# An antibody Fv against an Epilithonimonas carbohydrate-binding protein

The starting design is an antibody Fv, a pair of heavy and light variable domains, with no settled position on its target, a carbohydrate-binding protein from Epilithonimonas. All structures and binding outcomes here are computed predictions, not measurements.

Target: MDVTGRLYAEDCRFCWTRKTENGEWLQYTLTINLTKEYKMDIRYNNESATSSRVSITDESGEILAQIDLPPTDKEWKTIIAQKINLSKGEKKLRLYFDIGNVNINFFELK

Starting design: VH: QVQLVQSGAEVKKPGSSVKVSCKASGYTFSNYDINWVRQAPGQGLEYLGIIDPFSDKPNYNEKFKGRVTITADKSTSTAYMELSSLRSEDTAVYYCARMLLFRNYPGGGKAVWGQGTMVTVSS VL: DVVMTQSPLSLPVTLGQPASISCRSSQSLVNKNGNSKLYWFQQRPGQSPRRLIYQGSNRDSGVPDRFSGSGSGTDFTLKISRVEAEDVGVYYCMQGLQFPATFGQGTKLEIK

The two are predicted to dock like this:
Amino acid sequence: MDVTGRLYAEDCRFCWTRKTENGEWLQYTLTINLTKEYKMDIRYNNESATSSRVSITDESGEILAQIDLPPTDKEWKTIIAQKINLSKGEKKLRLYFDIGNVNINFFELK
Amino acid sequence: QVQLVQSGAEVKKPGSSVKVSCKASGYTFSNYDINWVRQAPGQGLEYLGIIDPFSDKPNYNEKFKGRVTITADKSTSTAYMELSSLRSEDTAVYYCARMLLFRNYPGGGKAVWGQGTMVTVSS
Amino acid sequence: DVVMTQSPLSLPVTLGQPASISCRSSQSLVNKNGNSKLYWFQQRPGQSPRRLIYQGSNRDSGVPDRFSGSGSGTDFTLKISRVEAEDVGVYYCMQGLQFPATFGQGTKLEIK
Repeated sequence: MDVTGRLYAEDCRFCWTRKTENGEWLQYTLTINLTKEYKMDIRYNNESATSSRVSITDESGEILAQIDLPPTDKEWKTIIAQKINLSKGEKKLRLYFDIGNVNINFFELK
Repeated sequence: QVQLVQSGAEVKKPGSSVKVSCKASGYTFSNYDINWVRQAPGQGLEYLGIIDPFSDKPNYNEKFKGRVTITADKSTSTAYMELSSLRSEDTAVYYCARMLLFRNYPGGGKAVWGQGTMVTVSS
Repeated sequence: DVVMTQSPLSLPVTLGQPASISCRSSQSLVNKNGNSKLYWFQQRPGQSPRRLIYQGSNRDSGVPDRFSGSGSGTDFTLKISRVEAEDVGVYYCMQGLQFPATFGQGTKLEIK
């Protein structure tokens, strides 16, 4: 998947992850065209009463960004999450649900 | 290189407090938990607690809850552990360690330990 | 708390011979991804602990291949295939599945 742009959590732009459990993860293969600091936004829905967290790692488990996902009261929200340093080239990134119970539509690199 | 450098040795009287610092370098400080572990002379390792600098939330081993305070200062990439109401049995080397124990990543986050801080409690 | 039990607590070994250290947990250490949250540390005399093995069986970078970890669930073993003089120290297992993290009592490895 060539990305700067949106990364849908399911292979469908109107789909989303179901209620996730702690420790689940997704993997994306990206082509990064320019070494820089990127911003990553997340469109999510957190119907629980407490914040969830997603961490983005490389394949070795090195953490590249962490994202706090506050409750959304049944709404879908897009938040500007975190800065992430990515070098040019093909990258495999893992998105871990450190604290699950959250629905994810997409992540976006800018 | 990832490095944790701790403050120097301390000699304290019973009933006082000690605050040990742990300065991190070579990585994004807020991405990794800092754990605190102690070792009394000739004894094994004992876990005190953890701080997640991203959320600024500590968690304490119940054995020490009420006497231990763990904090982090993101602006200086430094974690602190303060132990109050010191007793002679608190004499130990205190370590900070970067470890992601309670997450399910490969490698569990690379473990890096500080050099240790000797705290001696004597009258 | 999860109780970690090591055996033996003292391990005198002849140079060049194998050594084996056992660690048992009071409950399973397997997480949802099937990984055992069990770690082995080496503490040489006068030094800070150093991680050797993560998640039961994986060596850290820079750890010699004479060290190997095995086991799953509640029973784990650290093996040194050929003990060298630099291996003298205390070895600890630690679980990182449930807070608080807990350590075994330590195994002191000595050269006979």

Residues are numbered sequentially along each chain, not by an antibody scheme. Binder residues are labelled heavy or light.

## Side chains of CDR-H3 and CDR-H2

The first candidate makes heavy R103→P in CDR-H3, where the arginine has no reliable contacts to describe. Computed binding goes down, and the placement stays uncertain. Proline removes a charge and restricts the backbone, and either could matter.

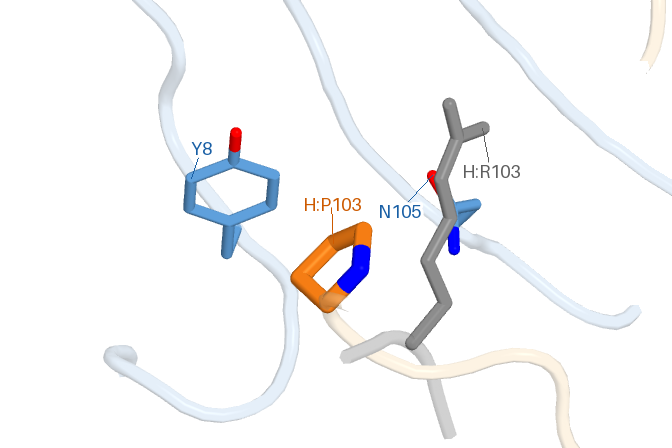
Heavy R103→P near target Y8 and N105, with the old binder overlaid on the new pose, the old side chain gray, the new one orange and target residues blue. Each close-up shows one of several predicted models, with close polar atoms joined by dashes; the text goes by what most predictions agree on, which may be fewer bonds.

Heavy F54→Y adds a hydroxyl to a CDR-H2 ring whose partners are likewise undefined. This candidate is inferior by the score. It also lacks a dependable pose, so contacts cannot explain the result.

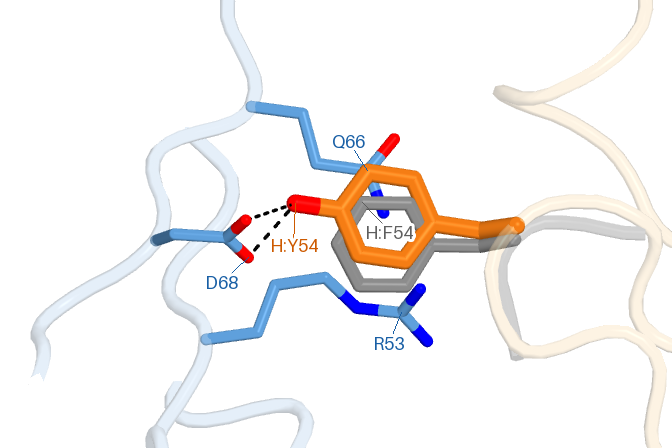
Heavy F54→Y near target R53, Q66 and D68, with the old binder overlaid on the new pose.

Heavy Y105→F removes a hydroxyl from a CDR-H3 ring, again with no established partners. The modelled interaction gets stronger, and this becomes the working design. The Fv now has a defined position, with heavy F105 resting against target S55, I63, Y96 and D98. A plain ring probably suits the nonpolar surfaces of the isoleucine and tyrosine, where burying a hydroxyl could be costly.

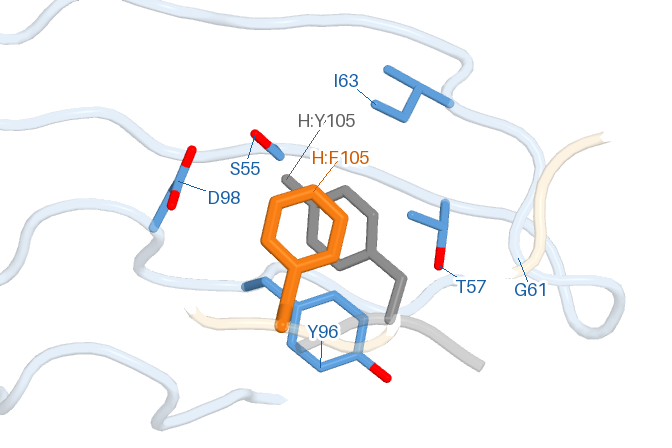
Heavy Y105→F among target S55, I63, Y96 and D98.

## Around the target's G61–I63 loop

The next candidate pairs heavy F105→H, at that same patch, with heavy G109→A, where the glycine forms a backbone-to-backbone hydrogen bond with target G61. Computed binding drops sharply, and no clear pose remains. Histidine may be too polar, or alanine may hinder a turn that needs glycine; the pair cannot separate these effects.

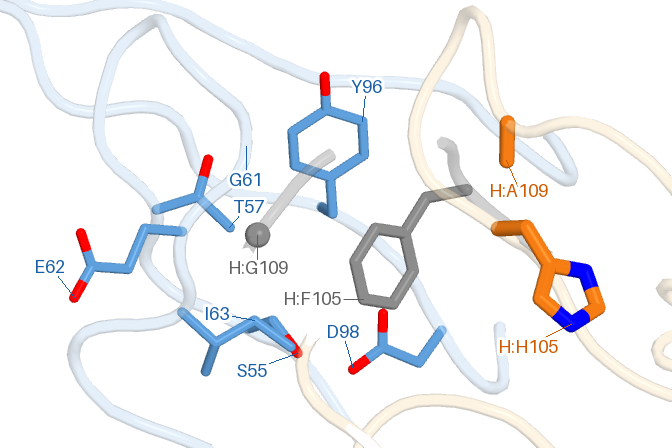
Heavy F105→H and G109→A near target G61, I63, Y96 and D98.

Heavy K110→V replaces a lysine whose backbone hydrogen-bonds to target E62. The modelled interaction gets much weaker, and the placement becomes unreliable. A backbone contact alone does not explain this, though branched valine might distort the loop, and positive charge may help near the glutamate.

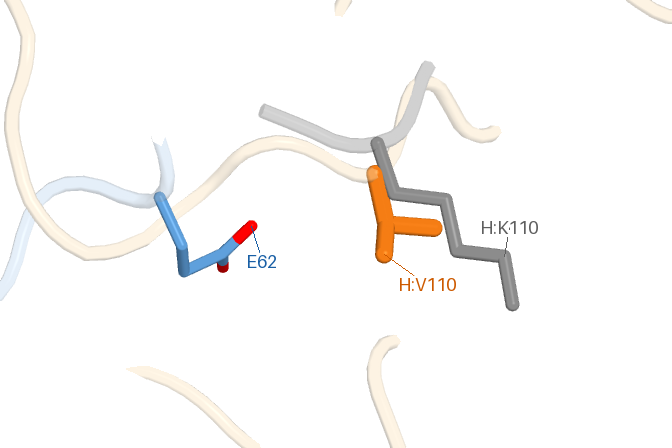
Heavy K110→V beside target E62, overlaid on the working design's pose.

In CDR-H1, heavy Y32→R replaces a tyrosine that lies against target E62 and I63, hydrogen-bonding to the former and to the backbone of the latter. Computed binding goes down, with no trustworthy pose. Arginine could in principle pair with glutamate, but it probably cannot reproduce the fit of a rigid ring tipped with a hydroxyl.

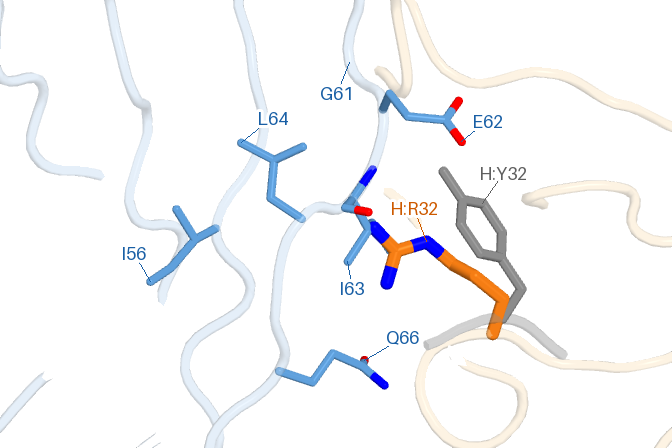
Heavy Y32→R near target E62 and I63, overlaid on the working design's pose.

Heavy N31→R and heavy S55→G come together. The asparagine touches target I63 and bonds through its backbone to target Q66, while the serine only grazes target R53. The candidate is far inferior by the score and has no settled position. Crowding by arginine and loosening of CDR-H2 by glycine are both plausible.

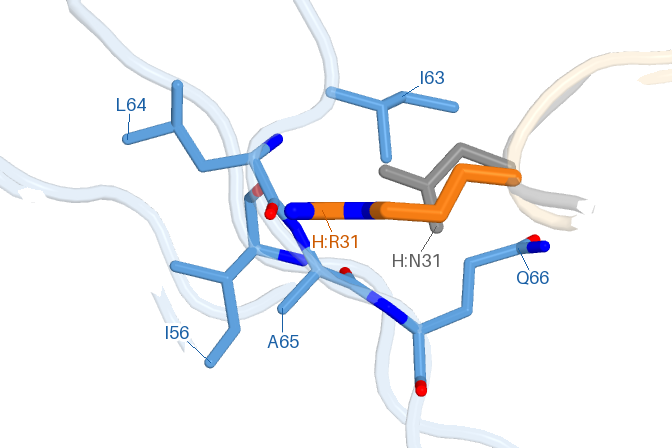
Heavy N31→R near target I63 and Q66, overlaid on the working design's pose.

Heavy R98→H alters the CDR-H3 residue that forms a salt bridge with target E62. Computed binding falls steeply, and the pose is no longer clear. Histidine is shorter and mostly neutral, so it likely cannot maintain the charge pair.

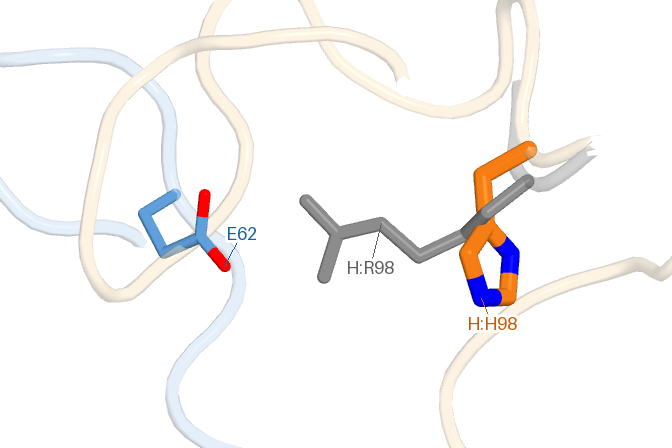
Heavy R98→H beside target E62, overlaid on the working design's pose.

Heavy N31→S, made alone, shortens the residue that meets target I63 and Q66. The modelled interaction becomes far weaker, leaving no dependable contacts. Serine may be too short to reach the isoleucine. Together with the arginine candidate, this suggests a site suited to asparagine's size.

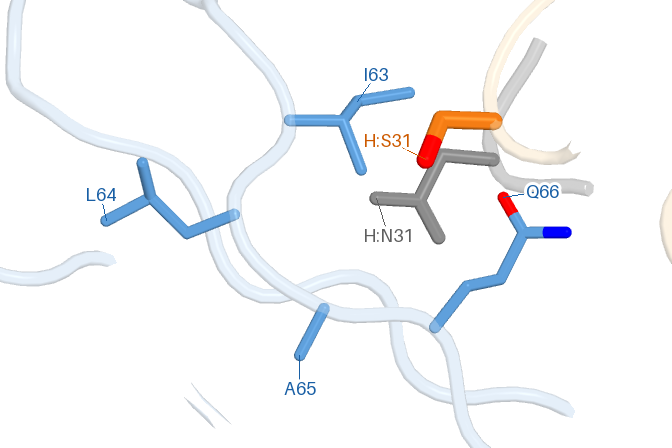
Heavy N31→S near target I63, L64, A65 and Q66.

Another candidate combines heavy Y32→M, at the contact with target E62 and I63, and heavy D52→W, at a salt bridge with target R53. It is far inferior by the score and cannot be placed reliably. Methionine lacks the tyrosine's hydroxyl, and tryptophan trades a negative charge for bulk, so either could be responsible.

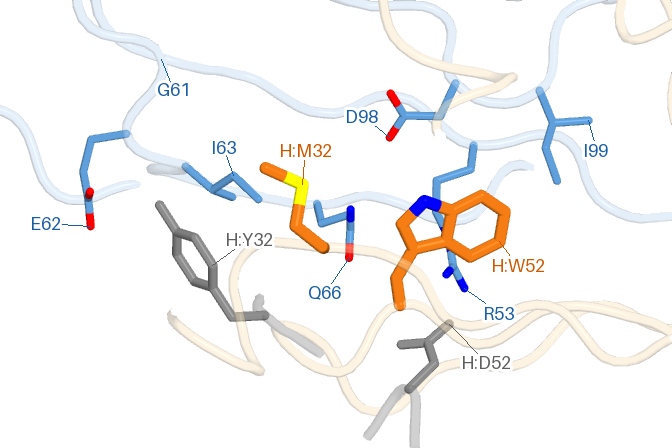
Heavy Y32→M and D52→W near target R53, E62 and I63.

## Across the target's strands

Heavy F105→H appears again, now with heavy G109→K. The original ring sits against target S55, I63, Y96 and D98, and the glycine bonds to target G61. Computed binding goes down. The Fv adopts a different pose: heavy H105 brushes target W25, L26 and Q27, while heavy K109 lies against target E21 and E24, forming a salt bridge with E21. The new charge pair apparently does not make up for the contacts left behind.

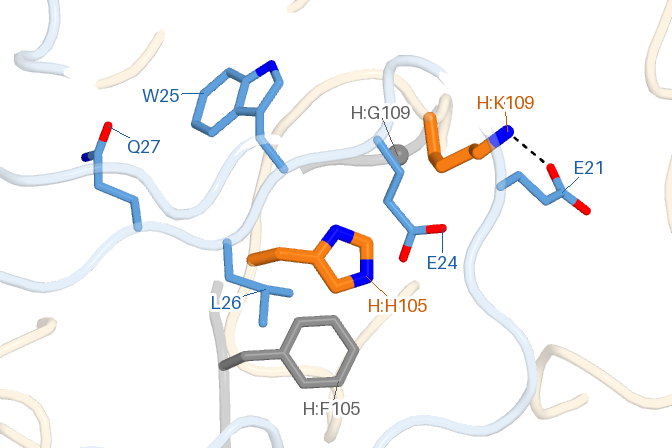
Heavy F105→H and G109→K near target E21, E24 and W25, with the old binder overlaid on the new pose.

Heavy Y32→W enlarges the ring beside target E62 and I63, while heavy F54→P removes one that spans target R53, Q66, I67 and D68. The modelled interaction weakens greatly, and no firm pose emerges. Tryptophan may not fit the tyrosine's site, and proline probably cannot cover the strand surface as phenylalanine does.

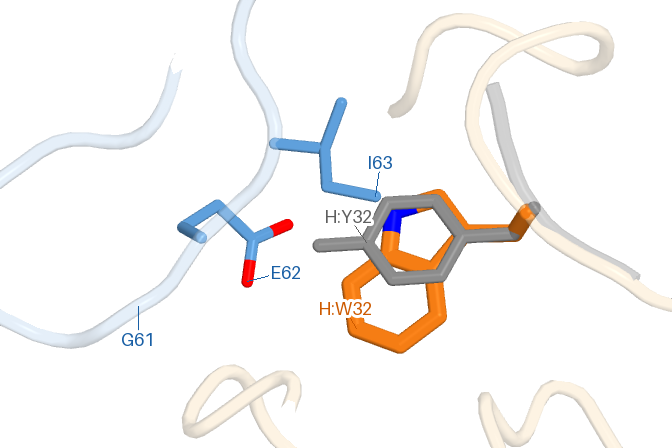
Heavy Y32→W near target G61, E62 and I63, overlaid on the working design's pose.

Next, heavy R98→N changes the salt-bridge partner of target E62, and heavy G108→Q changes a glycine in faint contact with target S60 and G61. Computed binding is much lower and the placement uncertain. Loss of the charge pair would agree with the histidine result at heavy 98, although glutamine could also disturb the loop.

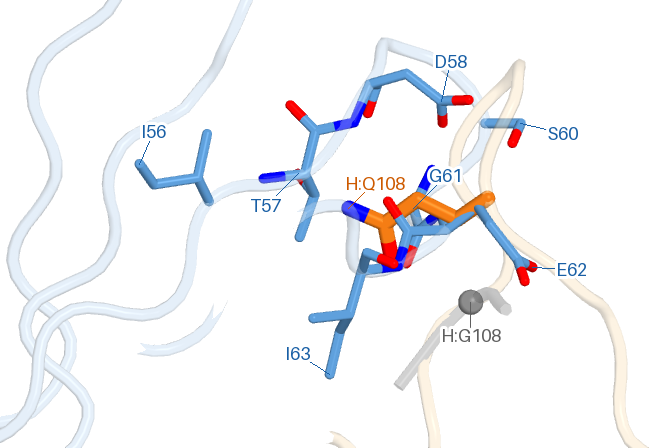
Heavy G108→Q near target S60 and G61, overlaid on the working design's pose.

Heavy S55→R is paired with heavy P106→E. The serine skims target R53, and the proline leans on target Y96. This candidate is far inferior by the score, with no clear pose. The new arginine may repel target R53, while glutamate gives up proline's rigidity and nonpolar surface.

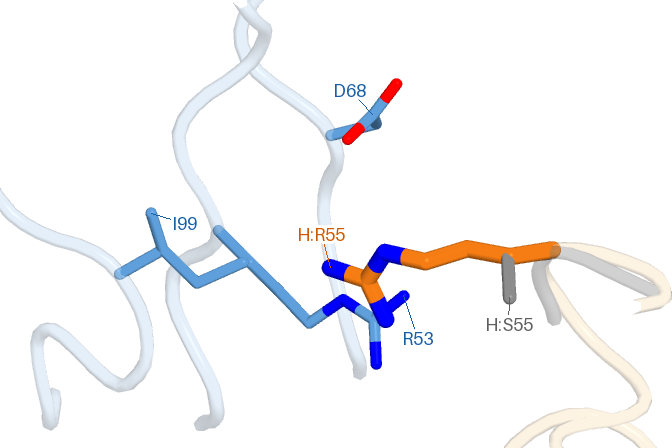
Heavy S55→R near target R53, D68 and I99, overlaid on the working design's pose.

Heavy N104→T and heavy F105→T alter neighbours in CDR-H3. The asparagine touches target N22 and D98 and hydrogen-bonds with the latter, while the ring covers the patch around target I63 and Y96. The modelled interaction gets much weaker, and the pose is undefined. Two short, branched side chains probably cannot fill this space, though their separate effects are unknown.

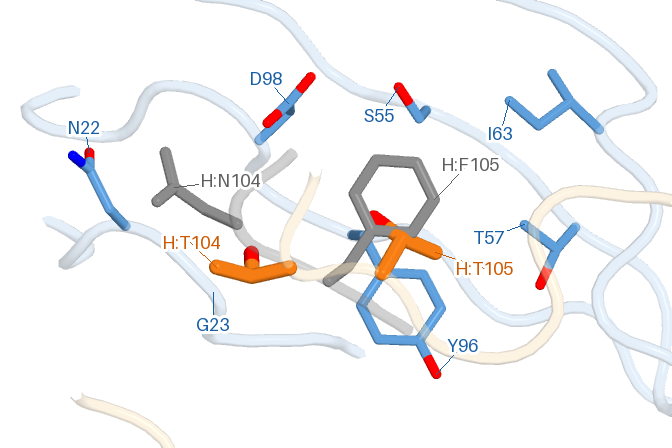
Heavy N104→T and F105→T near target N22, I63, Y96 and D98, overlaid on the working design's pose.

Heavy S30→T comes with heavy S55→Y. The first serine bonds through its backbone to target Q66, and the second just reaches target R53. Computed binding goes up sharply, and both changes join heavy F105 in the working design. Heavy T30 keeps the backbone bond, while heavy Y55 lies against target R53 and D68 and hydrogen-bonds to D68. A ring can cover arginine's flat end while its hydroxyl reaches the aspartate, which may explain the gain, but neither change is tested alone.

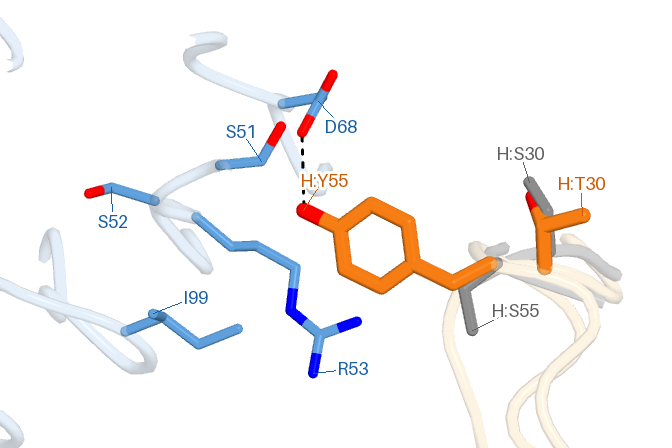
Heavy S30→T and S55→Y, shown with target S51, S52, R53, D68 and I99.

Heavy F105→Y restores the hydroxyl to the ring that contacts target S55, I63, Y96 and D98. Against the updated working design, the modelled interaction is much weaker. The tyrosine retains only target Y96, and heavy N104 loses both its packing against target D98 and its own backbone's hydrogen bond to it. The hydroxyl seems to displace the ring and its neighbour, so phenylalanine stays.

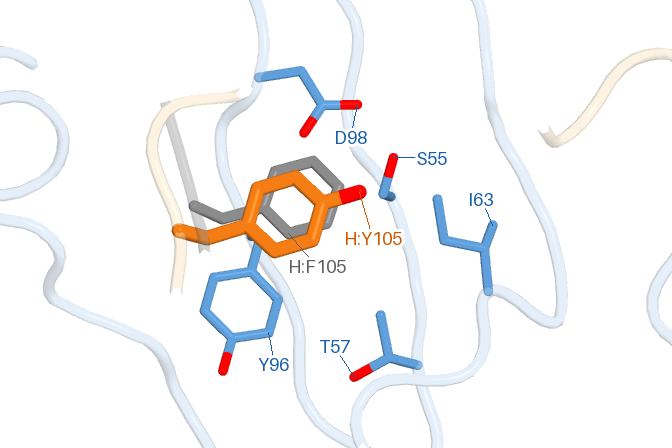
Heavy F105→Y among target S55, I63, Y96 and D98.

## The interface as a whole

The best design carries heavy S30→T, S55→Y and Y105→F. It is far superior to the start by the score, although its interface is predicted with only moderate confidence.

Final design: VH: QVQLVQSGAEVKKPGSSVKVSCKASGYTFTNYDINWVRQAPGQGLEYLGIIDPFYDKPNYNEKFKGRVTITADKSTSTAYMELSSLRSEDTAVYYCARMLLFRNFPGGGKAVWGQGTMVTVSS VL: DVVMTQSPLSLPVTLGQPASISCRSSQSLVNKNGNSKLYWFQQRPGQSPRRLIYQGSNRDSGVPDRFSGSGSGTDFTLKISRVEAEDVGVYYCMQGLQFPATFGQGTKLEIK

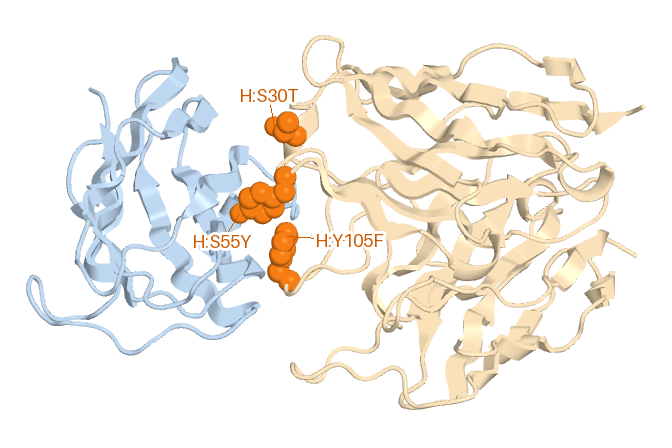
The whole final complex, with the target pale blue, the binder pale orange and the side chains that differ from the start as orange spheres.

The predictions favor an interface carried by the heavy chain. At the patch around target I63 and Y96, they prefer a nonpolar aromatic ring without a hydroxyl at heavy 105, a preference seen in both directions. Nearby, heavy L100 touches target I63, heavy P106 meets target Y96, and heavy R103 and N104 hold target D98 by a salt bridge and hydrogen bonds.

At target E62 and I63, they favor a long positive side chain at heavy 98, tyrosine at heavy 32 and asparagine at heavy 31, with heavy G109 and K110 supplying backbone bonds to the same loop. Around target R53, Q66 and D68, the favored arrangement is acidic heavy D52, aromatic heavy F54 and Y55, and a backbone bond from heavy T30.

The predictions argue against adding a hydroxyl at heavy 105, shortening heavy N31, or removing the positive side chains at heavy 98 and 110. They also disfavor proline at heavy 103 and tyrosine at heavy 54, though both are tested only in the starting design. Small polar residues at heavy 105 and larger replacements for heavy G108 and G109 look unfavorable too, but that evidence comes only from paired changes.